Side-chain changes in a minibinder against SsrA-binding protein

The binder covered a surface of bacterial SsrA-binding protein made up of a lysine-rich C-terminal helix with exposed hydrophobic side chains, and a neighbouring set of strands and loops.

Target sequence: MQIVATNKKIRDYEILETYEAGIELKGTEVKSLRERNVSFKDAFCRVRDNEIYMLNLHISPYKFANRFNHDPERPRKLLLHKREIKRLIGKLTTTGLTLIPTKIYFNDHGLAKVEIALVRGKKRYDKREEIKRKEINRKIKTYLKYGE

Starting minibinder, 93 residues: DRDLEILDILLRDKRFRRVLRRAIDLAKETGKMYDVIVKVKAGDREVDEIFIVYPDGLVDFKASKGISVEAYKKSEILEITLYDANGKLVERQ

This is the structural model for those sequences.
Amino acid sequence: MQIVATNKKIRDYEILETYEAGIELKGTEVKSLRERNVSFKDAFCRVRDNEIYMLNLHISPYKFANRFNHDPERPRKLLLHKREIKRLIGKLTTTGLTLIPTKIYFNDHGLAKVEIALVRGKKRYDKREEIKRKEINRKIKTYLKYGE
Amino acid sequence: DRDLEILDILLRDKRFRRVLRRAIDLAKETGKMYDVIVKVKAGDREVDEIFIVYPDGLVDFKASKGISVEAYKKSEILEITLYDANGKLVERQ
Repeated sequence: MQIVATNKKIRDYEILETYEAGIELKGTEVKSLRERNVSFKDAFCRVRDNEIYMLNLHISPYKFANRFNHDPERPRKLLLHKREIKRLIGKLTTTGLTLIPTKIYFNDHGLAKVEIALVRGKKRYDKREEIKRKEINRKIKTYLKYGE
Repeated sequence: DRDLEILDILLRDKRFRRVLRRAIDLAKETGKMYDVIVKVKAGDREVDEIFIVYPDGLVDFKASKGISVEAYKKSEILEITLYDANGKLVERQ
């Protein structure tokens, strides 16, 4: 197992369950991962079309690709067993838990994998983020009220 | 703030405002979360901007970092999609 990156924000959560998933990647993204050109930032996972997608993961463009480089922050489908997807959908839609990636690695067969964790208890108090969230929502309310 | 500037640009689109309003109404009515995805083309790049709508009607947004604010000013919204909490498509514009 060759670790590419770890998500240090996992420290802020209570981990309930973990899963290993494959990642649907473009060739340029695999090359960037091998160079460890990746950042978790505020990456998280969401359900979309009965699949699990990892969002907000930054994989830097591969500097030697000309025409077919990737969008650094595109949503990426996670490859999980159907039973695992069904279980996660149930947990995420009924309990309000959060699913976040904890680490990205290459396994012993050279395949890119991500560990994802079903978590509880993110600290909701972050004054800067709370202020920004309020500003975002104030702007949305203004536009929705006056933009008709 | 870059997130707020990009939000301003996107909120000028009437289709986006209508879909986002619907998502907020649905989240409040069902007590469940919704996602609104705005696909944006700026120059040669396409990005998805993701809006997470909570059951209390609050919206969480953080702009992708692949495109400058200046590029967003000349961008085109290609598609707006609304997904429910199960990831099922509710609406496409």

At the start, binder Leu4, Leu7, Leu11 and Leu20 lay against the target helix around Ile136, Lys139, Ile140 and Tyr143, while the binder's strands met target Phe44, Arg46 and Arg48. All structures were modelled, and each effect reflects a computed assessment of the interface, not a measurement.

1. K65A shortened a binder loop lysine that lay against target Glu73 and the like-charged Lys41. Predicted binding was essentially unchanged, and the starting design was retained. Ala65 still touched target Glu73, but the backbone hydrogen bond to it was gone, which may have offset any relief from repulsion.

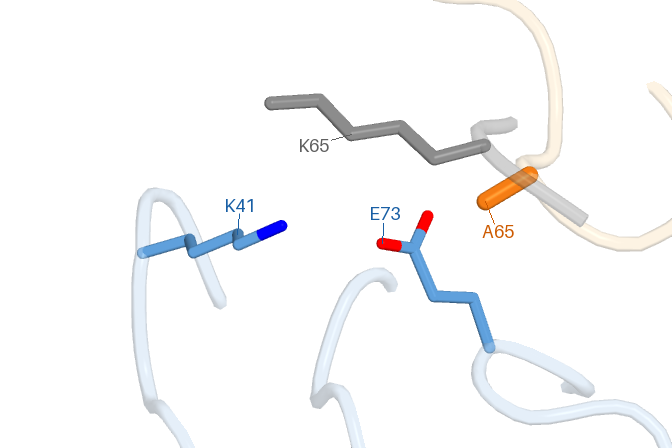
K65A near target Lys41 and Glu73, with the old side chain in gray, the new one in orange and target residues in blue. In every panel, a dashed line is a polar contact in that particular model; the discussion ignores those that don't recur across predictions.

2. R12W/I24M/V47M changed binder residues that only grazed the target: Arg12 at Tyr143, Ile24 at Ile140 and Leu144, and Val47 at Asp71. The modelled interaction stayed about as strong, and the changes were dropped. Met24 reached target Ile140 and Tyr146, to no net benefit, while the other two remained peripheral.

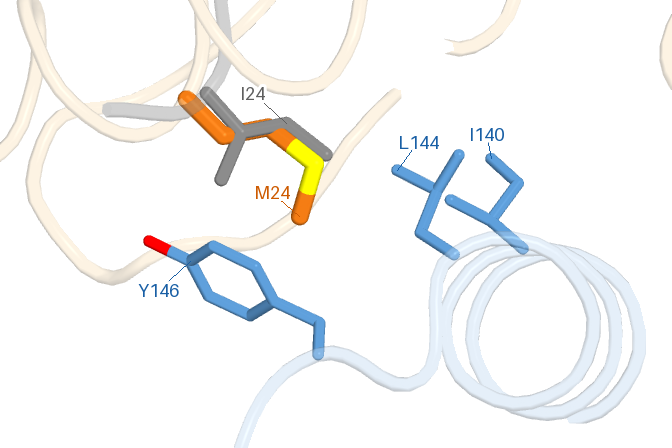
I24M with target Ile140, Leu144 and Tyr146.

3. M33P/I37T/N86Q altered binder Ile37, a strand residue resting on target Arg48, and two loop residues, Met33 near target Arg46 and Asn86 near target Asn50. The variant was predicted to stabilize the complex and became the best design so far. Pro33 met target Thr93, Thr37 hydrogen-bonded to target Arg48, and Gln86 paired its backbone with those of target Asp49 and Asn50. Better polar pairing may have helped, though no single change could be credited.

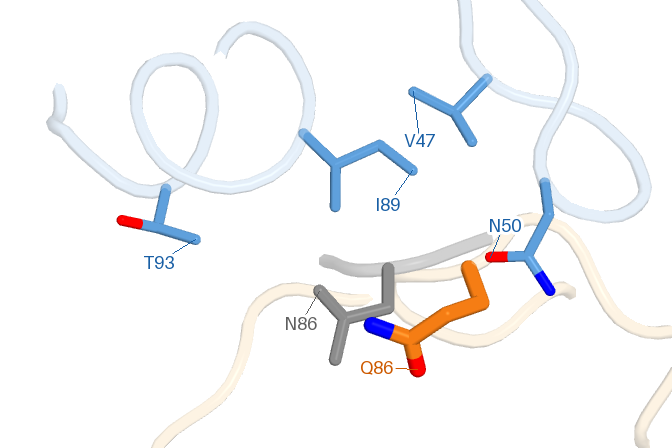
N86Q with target Val47, Asn50, Ile89 and Thr93.

4. Y83Q removed an aromatic ring on the binder's fourth strand that leaned on target Arg48. The modelled interaction got stronger, and the change was kept. Gln83 hardly reached that arginine, while binder Lys62 settled against target Asp42. Removing the bulky ring may have let the sheet sit more comfortably.

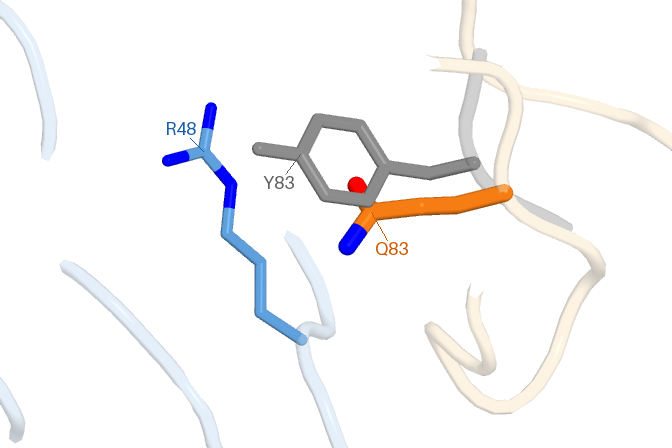
Y83Q beside target Arg48.

5. I80V trimmed a residue on the same binder strand that had no lasting contact with the target. It was predicted to be harmless but offered no gain and was not adopted. Val80 was equally remote, which probably explained the indifference.

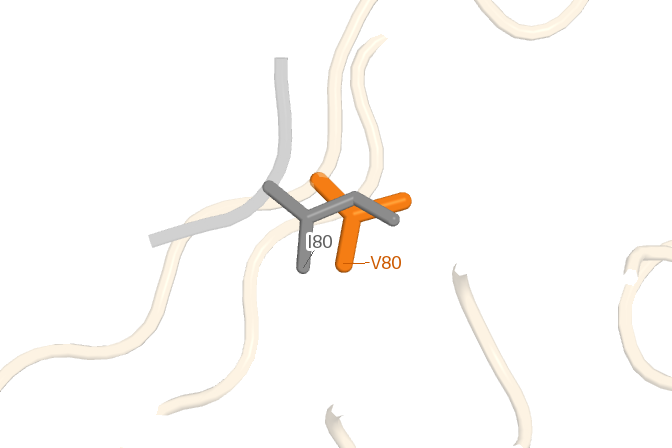
I80V, with no target residue close enough to show.

6. D8M/G66H/K88H replaced binder Asp8, which formed a salt bridge with target Lys139 and a hydrogen bond with target Tyr143, and loop residues Gly66 and Lys88, which skimmed target Glu73 and Asp49 respectively. Predicted stability held level, leaving the best design so far in place. Met8 lay against the aspartate's former partners, His66 contacted target Lys41, Asn56, His58 and Glu73, and His88 hydrogen-bonded to target Asn50. Losses along the binder's first helix may have cancelled these gains.

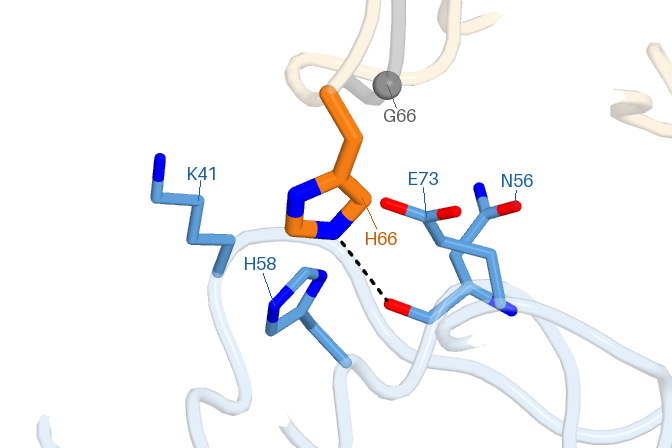
G66H with target Lys41, Asn56, His58 and Glu73.

7. A71P placed proline in the binder's third helix, where the alanine made no steady target contact. The change was predicted to improve binding and was carried forward. Pro71 also stayed off the target, but binder Tyr54, Phe61 and Lys62 gained contacts with target Thr94, Ile136 and Phe44 respectively, as a few others lapsed. Proline restricts the backbone, so an indirect adjustment of the fit seemed plausible.

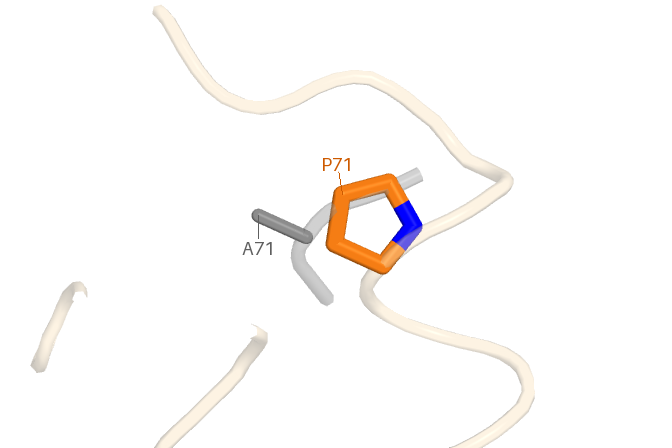
A71P, with no target residue near enough to draw.

8. K65R exchanged the binder loop lysine, by then resting on target Asp42, for another positive residue. The effect on predicted binding was neutral, and lysine stayed. Arg65 formed a salt bridge with target Asp42 but also approached target Lys132, so attraction and repulsion may have balanced.

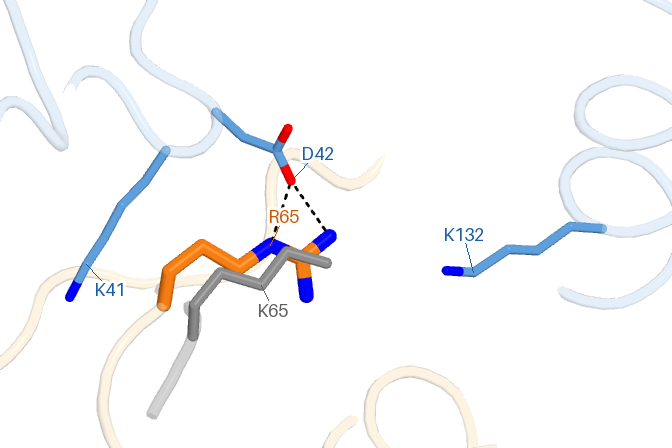
K65R with target Lys41, Asp42 and Lys132.

9. L4K/R17I/G87Y changed binder Leu4, which lay on target Glu135, Ile136 and Lys139; binder Arg17, which covered target Tyr143, Leu144 and Gly147; and binder Gly87, whose backbone bonded to target Asp49. The variant was predicted to destabilize the complex severely and was discarded. It could not be placed reliably on the target. Lost helix packing, a new charge near target Lys139 or strain from replacing a loop glycine could each have contributed.

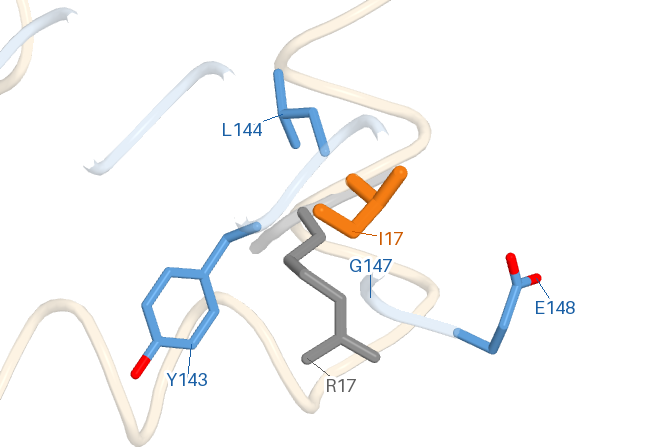
R17I, overlaid on the earlier design's pose, with target Tyr143, Leu144, Gly147 and Glu148.

10. P71A/Q83Y/Q86N restored three of the binder's starting residues. Pro71 had been clear of the target, Gln83 just within reach of target Arg48, and Gln86 paired with target Asp49 and Asn50. The modelled interaction got much weaker, and the reversions were rejected. Tyr83 returned to target Arg48, and Asn86 kept the backbone bond only to target Asn50. The result agreed with the separate gains at positions 71 and 83, but left the share of position 86 unresolved.

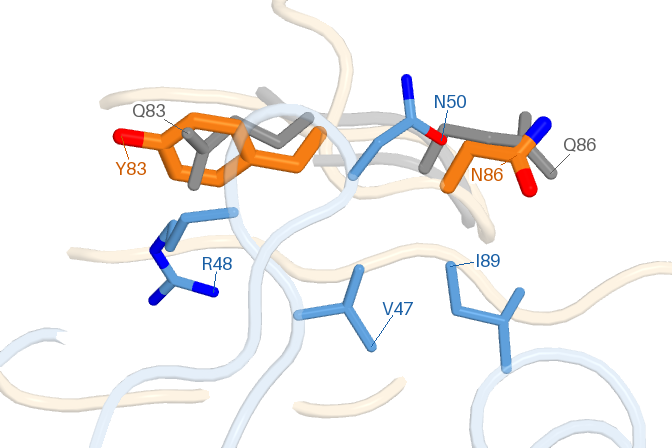
Q86N and Q83Y with target Val47, Arg48, Asn50 and Ile89.

11. K65Y put an aromatic ring in place of the binder lysine touching target Asp42. This was predicted to be very harmful and was not kept. Tyr65 contacted target Lys41, Asp42 and Glu73, yet binder Gln86 lost its bond to target Asp49 and binder Tyr54 left target Thr94. Since alanine and arginine had been tolerated, the rigid ring may have gained its local contacts by displacing the binder elsewhere.

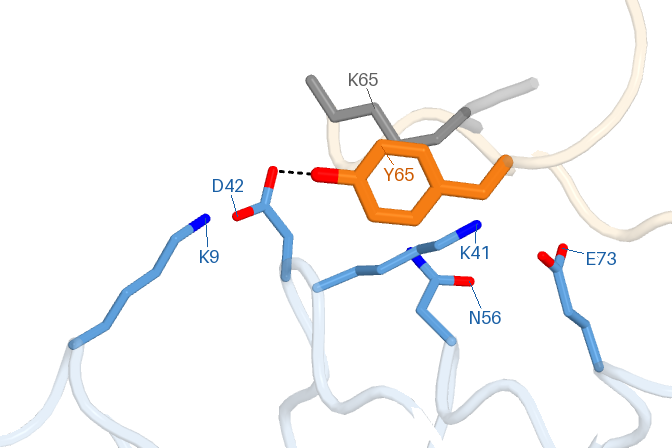
K65Y with target Lys9, Lys41, Asp42, Asn56 and Glu73.

12. K14Y replaced a lysine in the binder's second helix that touched the target's terminal Glu148. The complex was predicted to be about as stable, and the change was set aside. Tyr14 found no regular partner, suggesting that this edge contact mattered little.

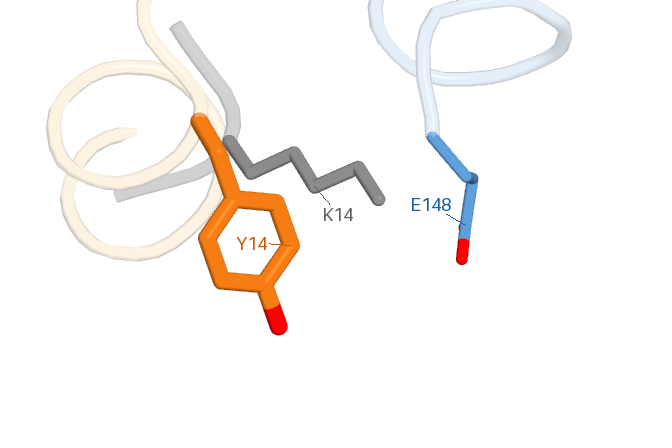
K14Y near target Glu148.

13. R12I substituted a branched hydrophobic residue for the first-helix binder arginine that brushed target Tyr143. Predicted binding scarcely moved, so arginine remained. Ile12 made only glancing contact, as tryptophan had, so the position probably lay outside the main interface.

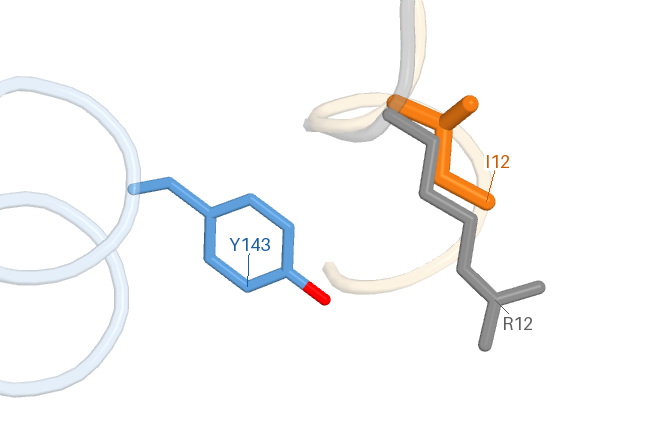
R12I near target Tyr143.

14. I50V/Y54F/Q86M changed binder Ile50, loosely adjoining target Phe44, Arg48 and Leu55; binder Tyr54, seated on target Thr94 and Thr95; and binder Gln86, bonded to target Asp49 and Asn50. The combination was predicted to impair binding greatly and was dropped. Val50 stayed marginal, Phe54 lost target Thr94, and Met86 met target Ile89 while giving up the bond to target Asp49. Removing polar groups beside these polar loops may have been costly, although the changes were not tested separately.

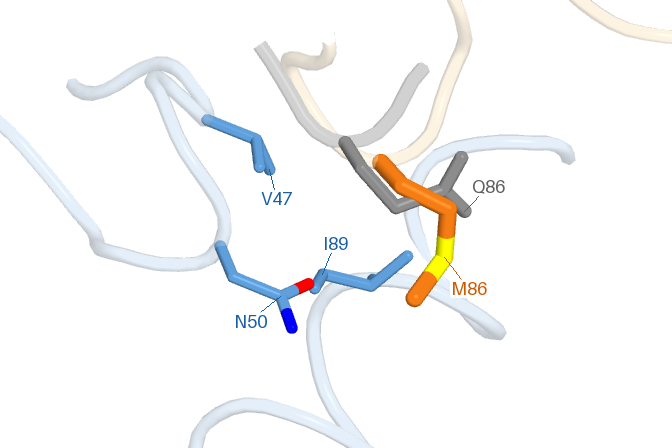
Q86M with target Val47, Asn50 and Ile89.

15. L20K introduced a charge in the binder's second helix, where leucine nestled against target Ile140 and Leu144. The modelled interaction became far weaker, and leucine was retained. No dependable binding arrangement emerged, probably because burying lysine against hydrophobic side chains strips away its water without supplying a counter-charge.

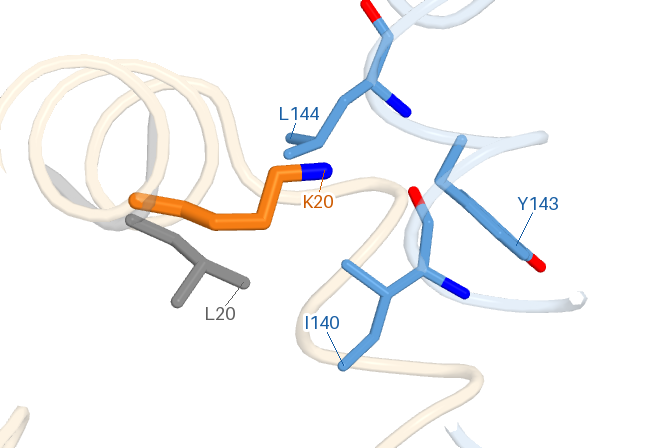
L20K, overlaid on the earlier design's pose, with target Ile140, Tyr143 and Leu144.

16. D48P/D56N/K62R altered binder Asp48 and Asp56, which lightly touched target Arg48 and Thr95 respectively, and binder Lys62, which lay across target Phe44. The variant was predicted to destabilize the complex substantially and was rejected. Pro48 had no consistent contact, Asn56 remained peripheral, and Arg62 formed a salt bridge with target Glu129 instead. Proline may have disturbed the binder's second strand, or the loss of packing on target Phe44 may have mattered.

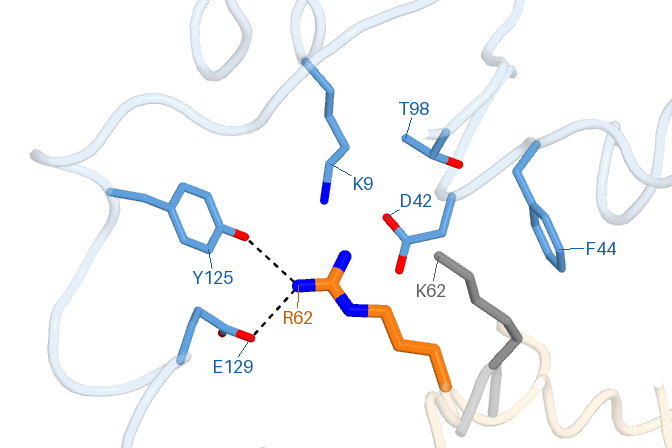
K62R with target Lys9, Asp42, Phe44, Thr98, Tyr125 and Glu129.

The best design overall was variant 7, carrying M33P/I37T/A71P/Y83Q/N86Q, and it was predicted to bind far better than the starting design.

Final sequence: DRDLEILDILLRDKRFRRVLRRAIDLAKETGKPYDVTVKVKAGDREVDEIFIVYPDGLVDFKASKGISVEPYKKSEILEITLQDAQGKLVERQ

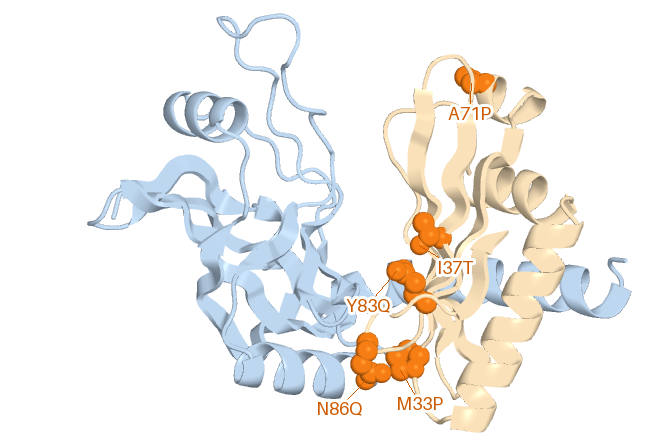
The final complex, with the target in pale blue, the binder in pale orange and side chains that differ from the start as orange spheres.

Against the target helix, the predictions favored a hydrophobic binder face. Binder Leu4, Leu7, Leu11, Leu20, Val59 and Phe61 covered target Ile136, Ile140 and Leu144, flanked by binder Asp8 and Arg17. Of these, only Leu20 was tested alone.

Against the target's strands and loops, they favored a more polar surface: binder Asp35 opposite target Arg46, binder Tyr54 on target Thr94 and Thr95, and the backbone of binder Gln86 and Gly87 paired with the target's Asp49–Asn50 loop. In the binder, they also preferred glutamine to tyrosine at 83 and proline to alanine at 71, while positions 12, 14 and 80 tolerated the changes tried.

The predictions argued against lysine at binder position 20, tyrosine at 65, and combinations that loosened the pairing with target Asp49. Extra contacts at the rim brought no predicted benefit when established ones were lost in exchange.